Scientist: What surface of the target does the binder cover?

Colleague: A largely hydrophobic patch of ThiS, a sulfur carrier protein from a Gemmatimonadaceae bacterium. The binder, an antibody Fv, lies over the last strand, the tail after it and part of a neighbouring strand. All structures and binding effects here are computed, and none has been checked by experiment.

Scientist: The target sequence is MMERAVSPDGVIPVVNGEERTVAAGSTIGDLLRELSVSADAVVVEHNREIVRDRTRLDSMVLATGDSVEIVHFVGGG

The starting antibody is VH: EVQLVESGGGLVQPGGSLRLSCAASGYTVGGYIMHWVRQAPGKGLEWVGYNFDKYGLLNYNEKFKGRFTISSDKSKNTAYLQMNSLRAEDTAVYYCSRNNGLIPMAYWGQGTLVTVSS VL: DIQMTQSPSSLSASVGDRVTITCRASQAISTYLAWYQQKPGKAPKLLIYSASSLHTGVPSRFSGSGSGTDFTLTISSLQPEDFATYYCQEDSSSPLTFGQGTKVEIK

Predicted complex (target, then binder):
């Protein structure tokens, strides 16, 4: 076991540059719902890689230290 | 710290052209949505458009499409608003403004005045 | 295009007053609404995003509420530095549109 810290409430991704505690087993889709944003209105970058397939958002489980960038945009149509 | 500084405003004749610059510091241009917003003297705010180079997104208020072009140059860490075929009604203070993820227009420059007059 | 209509266009109030400004969207915009403060000769400053989220560094006397088409900015106890023009803005669809502004003046 190489972990030095244990969060009693779950895991701690870094979301838009700030630490955020989420329940263990939370997915990126769960995070978007907690933030009250539609997956259709954002671009998500997980550990500096764009999540191009939106259907994967509900299967991508978050871990402590994950970097998640969520960017809202308004499309051209 | 994120800072935005507009420049390039001034007096220009109708029909003329002007390129505005938005020099950014504290982050790399293109990694966030950068808006251009204008405000005519004594009037409200009007959105011009944005670019988001990281994702290849470019979006204009249709009112300005064809006359105004938004671009950026990462090597100079600067965004640009090219304005052509200028009219008196384009007289305004022009702002650049950057989103911060889910937070719209979180950072603003102090603006640059464009006056279109004979 | 979405029209954003603010009420009132201007108001006079005293320090300590509770001030309420409304913003109505011409079609539903969920919670994609922000509020900005602008003082003469200065750039706008973000106060509220996502209808009700207070931006970092903004005093807690400012609050926002609403979803869909009807939104409210409230200043619970007006301070001297709050005399300014306030704008709502939707970021639900292109073009992004601002309300016409509400000027808050000292009585």
């Amino acid at each position: 076991m190489m972990e030095r810290a244990v969060s009693p409430d779950g895991v701690i991704p870094v979301v838009n540059g700030e630490e955020r505690t989420v329940a263990a087993g939370s997915t990126i889709g769960d995070l978007l719902r907690e933030l009250s944003v539609s997956a259709d209105a954002v671009v998500v970058e997980h550990n500096r890689e764009i999540v191009r397939d939106r259907t994967r958002l509900d299967s991508m489980v978050l871990a402590t230290g994950d970097s998640v960038e969520i960017v809202h945009f308004v499309g051209g149509g | 710290e994120v800072q935005l500084v507009e420049s390039g405003g001034g007096l220009v004749q109708p029909g003329g052209s002007l390129r505005l610059s938005c020099a950014a510091s504290g982050y790399t241009v293109g990694g966030y949505i950068m808006h251009w917003v204008r405000q005519a003297p004594g009037k409200g705010l009007e959105w011009v458009g944005y670019n988001f180079d990281k994702y290849g997104l470019l979006n204009y208020n249709e009112k300005f499409k064809g006359r105004f072009t938004i671009s950026s140059d990462k090597s100079k860490n600067t965004a640009y608003l090219q304005m052509n075929s200028l009219r008196a009604e384009d007289t305004a203070v022009y702002y650049c403004s950057r989103n911060n993820g889910l937070i719209p227009m979180a950072y603003w420059g102090q603006g640059t005045l464009v006056t279109v007059s004979s | 295009d979405i029209q954003m209509t603010q009420s009132p266009s201007s108001l006079s109030a005293s320090v300590g007053d509770r001030v309420t400004i409304t913003c109505r969207a011409s079609q539903a915009i969920s919670t994609y609404l922000a509020w900005y403060q602008q003082k003469p000769g200065k750039a706008p400053k973000l106060l509220i995003y996502s209808a009700s989220s207070l931006h970092t560094g903004v005093p807690s006397r400012f609050s926002g509420s609403g979803s869909g088409t009807d939104f409210t900015l409230t200043i619970s106890s007006l301070q001297p530095e709050d005399f300014a023009t306030y704008y709502c803005q939707e970021d639900s669809s292109s073009p992004l549109t601002f309300g016409q502004g509400t000027k808050v003046e000292i009585k």

Numbering runs sequentially along each chain. Let's label antibody residues heavy-chain or light-chain, so any other residue is the target's. How does light-chain Tyr32 to Met compare with the start?

Colleague: It comes out behind in the prediction. The tyrosine, in CDR-L1, rests against His72, and the mutant yields no reliable binding pose. A flexible methionine may support that histidine less well than a flat ring does.

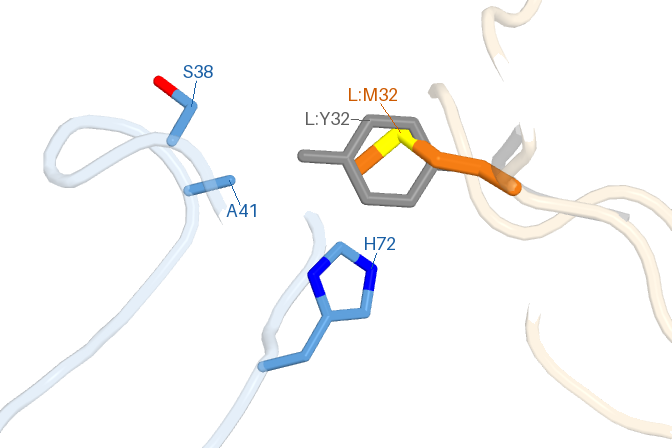
Light-chain Tyr32 to Met near Ser38, Ala41 and His72, with the old side chain gray, the new one orange and target residues blue. The close-ups each come from a single predicted structure, whose polar contacts are dashed; the text goes by what most predictions agree on, which may be fewer bonds.

Scientist: What about heavy-chain Leu57 to Ser with heavy-chain Gly101 to Phe?

Colleague: The pair is predicted to be damaging. The leucine, in CDR-H2, packs against Phe73, and the glycine, in CDR-H3, makes a backbone-to-backbone hydrogen bond with His72. The mutant's placement is uncertain, so lost hydrophobic contact and crowding by the new ring are both only possibilities.

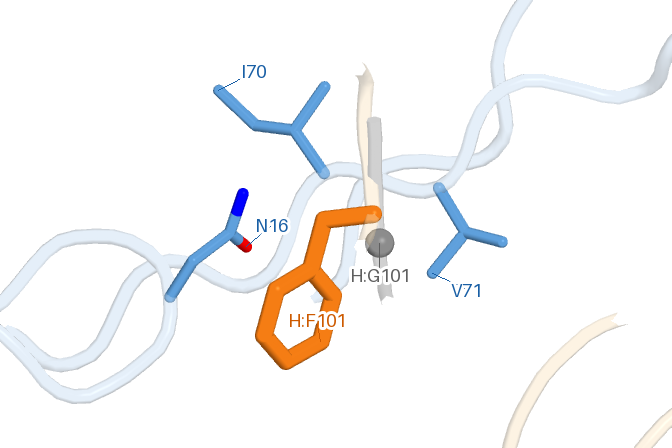
Heavy-chain Gly101 to Phe beside Asn16, Ile70 and Val71.

Scientist: And heavy-chain Gly101 to Met alone?

Colleague: That is predicted to be tolerated, with no clear gain. Methionine keeps the backbone bond to His72 and touches Asn16, while light-chain Asp91 adds a hydrogen bond to His72. Evidently a side chain fits here, but we keep the starting design.

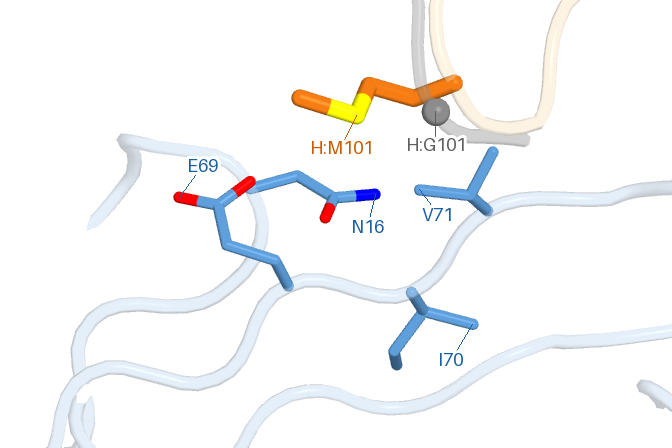
Heavy-chain Gly101 to Met with Asn16, Glu69, Ile70 and Val71.

Scientist: How do heavy-chain Tyr50 to His and heavy-chain Leu57 to Tyr fare together?

Colleague: They fall behind in the prediction. The original CDR-H2 tyrosine hydrogen-bonds to the backbone of Val74, and the leucine lies against Phe73. Histidine may be too short for that bond, or the new tyrosine too bulky, but without a dependable pose we can't tell.

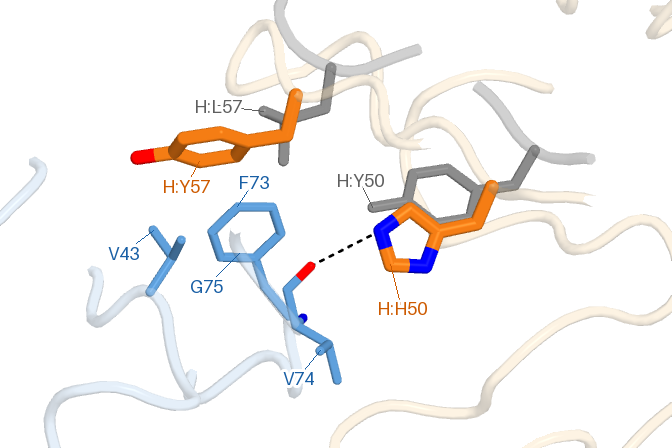
Heavy-chain Tyr50 to His and Leu57 to Tyr around Val43, Phe73, Val74 and Gly75.

Scientist: What happens with heavy-chain Leu102 to Ile plus light-chain Ser94 to Glu?

Colleague: This mutant also comes out behind in the prediction, with no settled pose. The CDR-H3 leucine nestles among Leu35, Val37, Ile70 and His72, whereas the CDR-L3 serine only grazes Val74 and Gly75. Isoleucine's earlier branch could fit poorly, or glutamate could bring charge to an uncharged stretch.

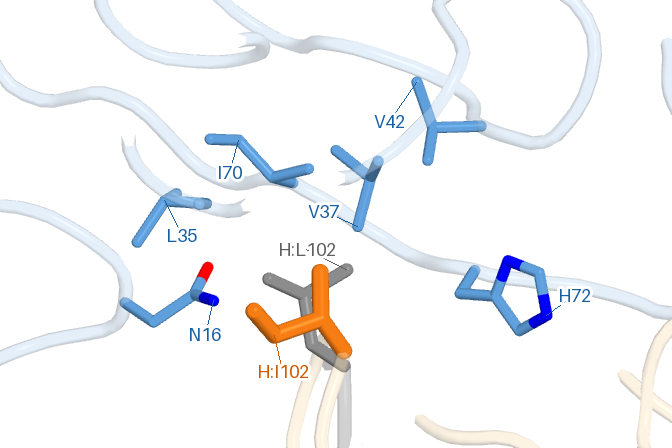
Heavy-chain Leu102 to Ile among Leu35, Val37, Ile70 and His72.

Scientist: And heavy-chain Gly101 to Asn?

Colleague: It is predicted to be advantageous and becomes the current lead. Asparagine retains the backbone bond to His72, adds hydrogen bonds to Asn16 and Glu69, and packs against Asn16 and Val71. Its amide can both donate and accept hydrogen bonds, which probably suits this polar spot better than methionine does. The gain comes despite heavy-chain Leu102 losing contact with Leu35.

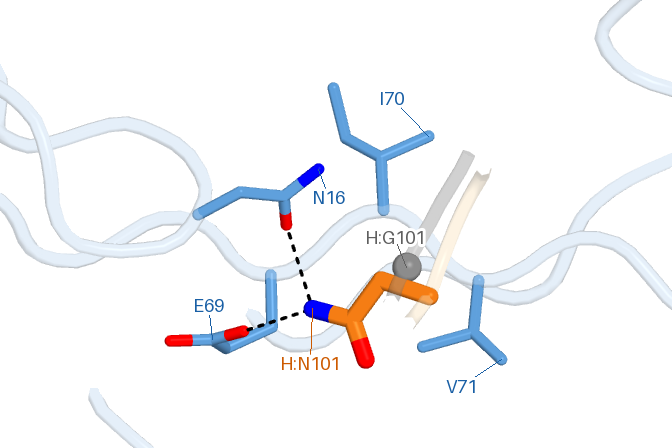
Heavy-chain Gly101 to Asn with Asn16, Glu69, Ile70 and Val71.

Scientist: From there, what about heavy-chain Phe52 to Val with heavy-chain Asn101 to Trp?

Colleague: They come out far behind in the prediction. The CDR-H2 phenylalanine covers Val71 and Phe73, a span valine would struggle to match, and tryptophan is unlikely to reproduce the amide's bonds to Asn16 and Glu69. Either could explain why no convincing complex emerges.

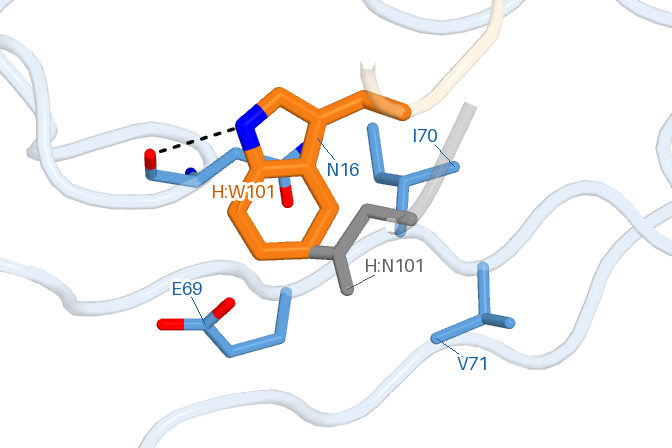
Heavy-chain Asn101 to Trp near Asn16, Glu69, Ile70 and Val71.

Scientist: How about heavy-chain Phe52 to Tyr and light-chain Tyr32 to Gln?

Colleague: That combination is predicted to be severely damaging, and its pose is unreliable. In the current lead, the light-chain tyrosine hydrogen-bonds to the backbone of Ser38 and packs against Ala41 and His72. Glutamine gives up that ring, while the other substitution introduces a hydroxyl near hydrophobic Val71 and Phe73. Their effects can't be separated.

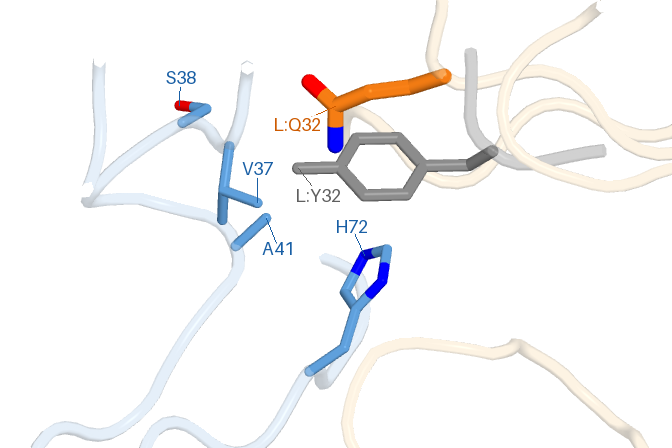
Light-chain Tyr32 to Gln near Val37, Ser38, Ala41 and His72.

Scientist: And light-chain Tyr32 to Leu with light-chain Ser92 to Phe?

Colleague: The prediction puts them about level, so the current lead stays. Leucine still meets His72 but loses Ser38 and Ala41. The CDR-L3 phenylalanine, like the serine, merely brushes Val74, and heavy-chain Tyr55 picks up contact with Phe73. A ring is apparently dispensable at light-chain 32 in this setting, though the contacts don't explain why methionine fared worse earlier.

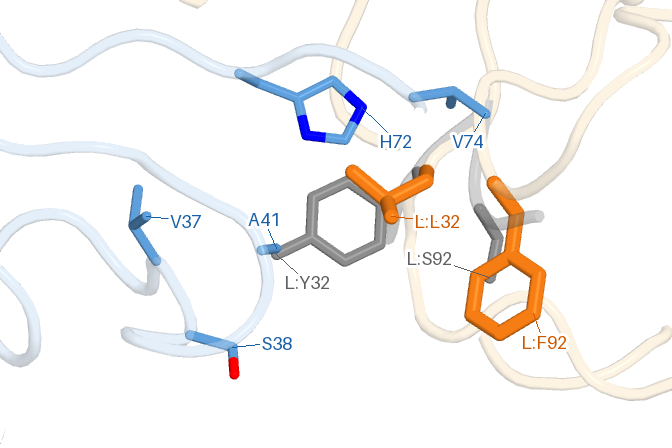
Light-chain Tyr32 to Leu and Ser92 to Phe with Ser38, Ala41, His72 and Val74.

Scientist: What does light-chain Thr31 to Ile do?

Colleague: It is predicted to be neutral and isn't kept. Both side chains sit in CDR-L1 at the rim of the interface, scarcely reaching Ser36, so the extra hydrophobic surface probably has little to bury itself against.

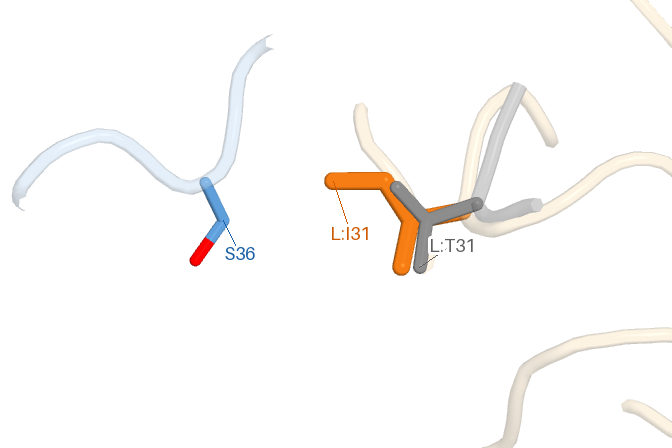
Light-chain Thr31 to Ile beside Ser36.

Scientist: What about heavy-chain Leu58 to Gln with light-chain Asp91 to Glu?

Colleague: They are predicted to be tolerated, leaving the current lead in place. Neither residue at heavy-chain 58, in CDR-H2, holds a lasting contact with the target. In CDR-L3, the aspartate bonds to His72 through its own backbone, while the longer glutamate packs against that histidine instead, perhaps an even trade.

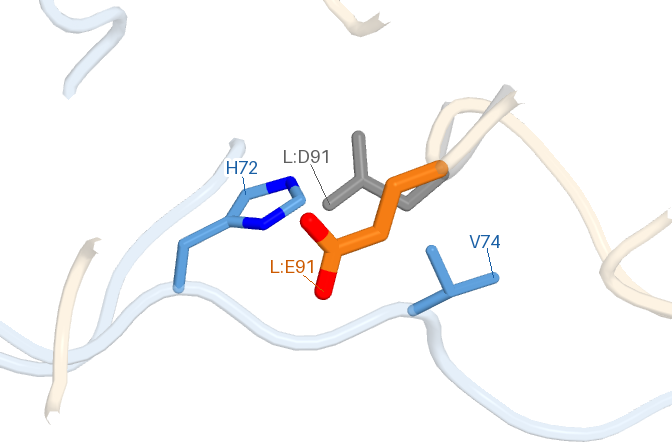
Light-chain Asp91 to Glu near His72 and Val74.

Scientist: And heavy-chain Tyr50 to Phe?

Colleague: It lands far behind in the prediction, with no trustworthy pose. The only thing removed is the hydroxyl that bonds to the backbone of Val74. That suggests the bond anchors the target's tail, and that a ring alone can't do the job.

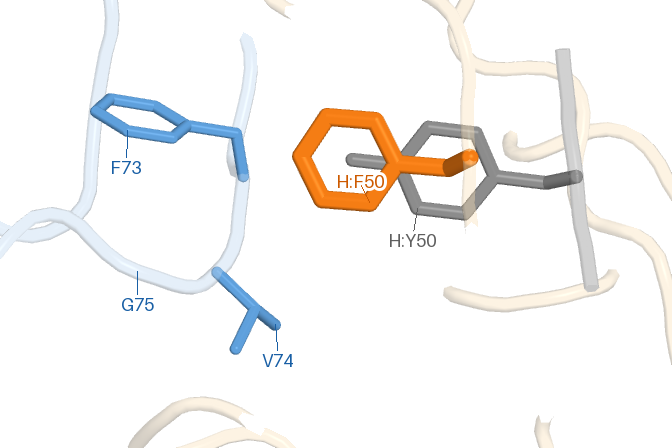
Heavy-chain Tyr50 to Phe beside Phe73, Val74 and Gly75.

Scientist: How does heavy-chain Asn99 to Gln with light-chain Asp91 to Glu do?

Colleague: It comes out far ahead in the prediction and is now the current lead. The CDR-H3 asparagine hardly reaches His72, but glutamine, one carbon longer, hydrogen-bonds to its backbone. The glutamate both packs against His72 and keeps the backbone-mediated bond, and heavy-chain Ile33 gains contact with Val71. Since glutamate brought no gain in its earlier pairing, glutamine's reach may be decisive, although the two could work together.

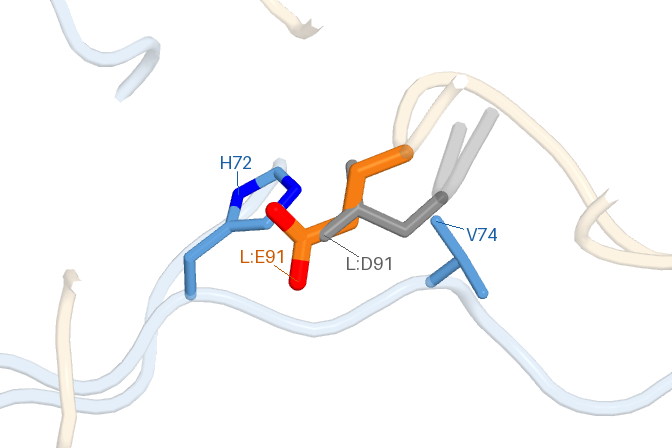
Light-chain Asp91 to Glu with His72 and Val74.

Scientist: What about heavy-chain Tyr55 to Val plus light-chain Leu96 to Val?

Colleague: The pair is predicted to be advantageous, and both substitutions enter the current lead. In CDR-H2, valine keeps the tyrosine's packing on Val43 and Ile50 but gives up a hydrogen bond to Glu45. In CDR-L3, valine meets Val74 as leucine did. Heavy-chain Phe52 now reaches Val43, so smaller side chains may allow a closer fit, though neither can be credited alone.

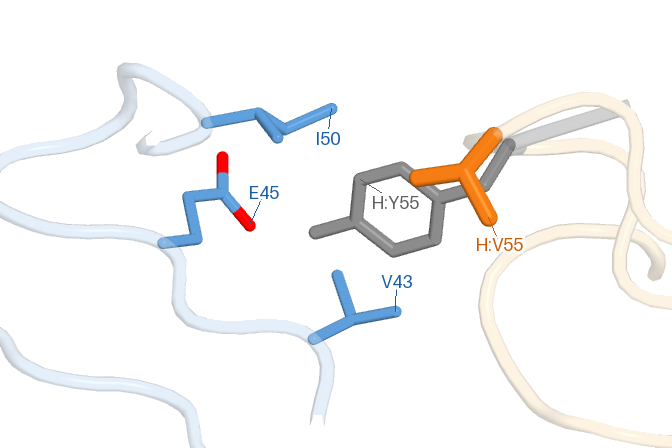
Heavy-chain Tyr55 to Val near Val43, Glu45 and Ile50.

Scientist: And heavy-chain Phe52 to Trp with heavy-chain Asn101 to Gly?

Colleague: That mutant trails in the prediction. Tryptophan still packs against Val43 and Val71, but heavy-chain Val55 loses Val43 and Ile50, possibly displaced by the larger ring. Glycine keeps only the backbone bond to His72, giving up Asn16, Glu69 and Val71. Both changes may contribute.

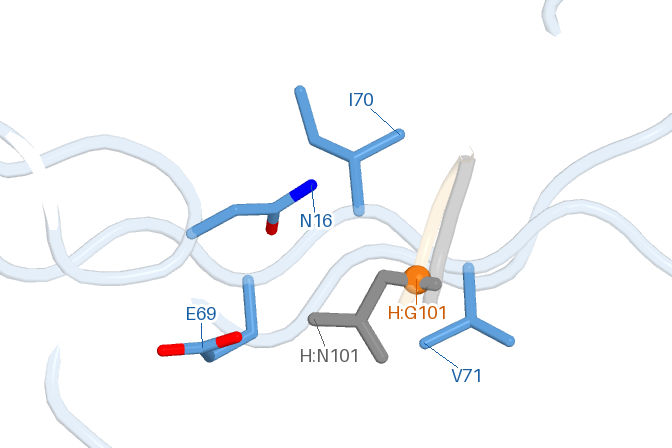
Heavy-chain Asn101 to Gly with Asn16, Glu69, Ile70 and Val71.

Scientist: How about heavy-chain Leu57 to Ile and light-chain Glu91 to Pro?

Colleague: They are predicted to be strongly damaging. Isoleucine fails to hold the leucine's contact with Phe73, and proline abandons His72, only skimming Val74. Light-chain Val96 also loses Val74. New packing by heavy-chain Tyr50 on Val74 and heavy-chain Lys54 on Glu45 doesn't appear to compensate. Altered branching or a stiffened loop could be responsible.

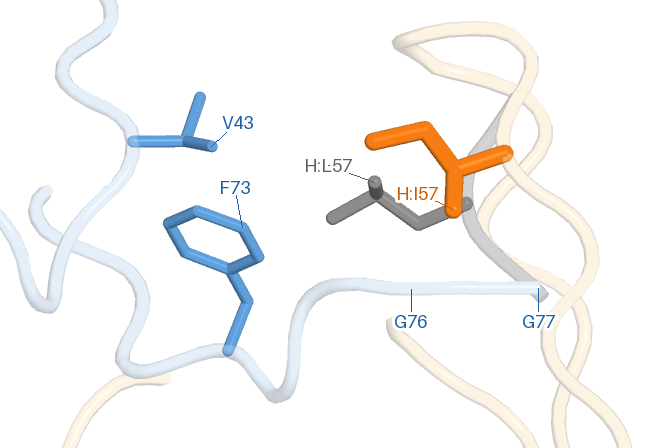
Heavy-chain Leu57 to Ile near Val43, Phe73, Gly76 and Gly77.

Scientist: And heavy-chain Asn59 to Gly with heavy-chain Asn101 to Arg?

Colleague: They come out behind in the prediction. Glycine removes the CDR-H2 asparagine's hydrogen bonds to the backbone of Val74 and Gly75. Arginine keeps the His72 bond and the packing on Asn16 and Val71, bonds to the backbone of Asn16, and forms a salt bridge with Glu69. A looser hold on the tail is the plausible cost, but arginine isn't assessed alone.

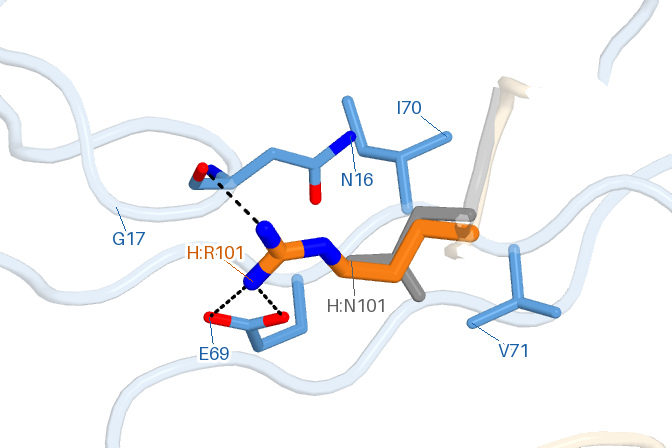
Heavy-chain Asn101 to Arg with Asn16, Gly17, Glu69 and Val71.

Scientist: Which design is best overall?

Colleague: The one carrying heavy-chain Tyr55 to Val, Asn99 to Gln and Gly101 to Asn, with light-chain Asp91 to Glu and Leu96 to Val. It comes out far ahead of the start in the prediction, with a confidently modelled interface.

Its sequence is VH: EVQLVESGGGLVQPGGSLRLSCAASGYTVGGYIMHWVRQAPGKGLEWVGYNFDKVGLLNYNEKFKGRFTISSDKSKNTAYLQMNSLRAEDTAVYYCSRQNNLIPMAYWGQGTLVTVSS VL: DIQMTQSPSSLSASVGDRVTITCRASQAISTYLAWYQQKPGKAPKLLIYSASSLHTGVPSRFSGSGSGTDFTLTISSLQPEDFATYYCQEESSSPVTFGQGTKVEIK

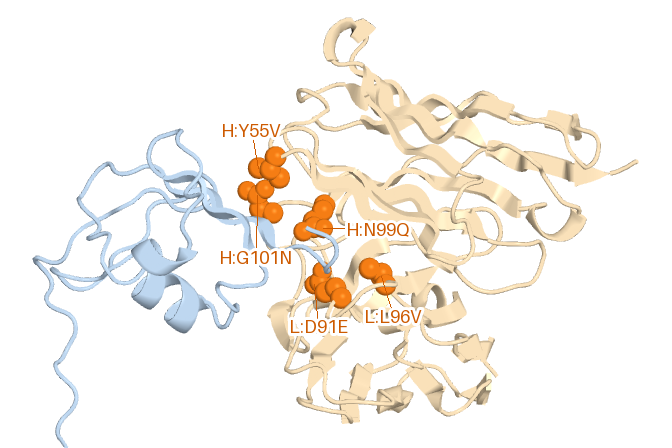
The whole final complex, with the target pale blue, the antibody pale orange and side chains that differ from the start as orange spheres.

Scientist: So what does this target want from a binder?

Colleague: The predictions favor polar groups that reach the backbone of its last strand and tail: heavy-chain Gln99 for His72, heavy-chain Tyr50 for Val74, and heavy-chain Asn59 for Val74 and Gly75. Heavy-chain 101 also pairs its backbone with His72, and an asparagine there engages Asn16 and Glu69.

Around those bonds, they favor snug hydrophobic packing. Heavy-chain Ile33, Phe52, Val55 and Leu57 cover Val43, Ile50, Val71 and Phe73, heavy-chain Leu102 meets Ile70, and light-chain Val96 meets Val74. Light-chain Tyr32 and Glu91 flank His72, while heavy-chain Lys54 supplies a positive partner for Glu45.

The clearest thing to avoid is losing the hydroxyl of heavy-chain Tyr50. The predictions also disfavor large aromatics at heavy-chain 101, proline at light-chain 91, and replacing heavy-chain Phe52, Leu57, Asn59 or Leu102, though those warnings all rest on paired substitutions.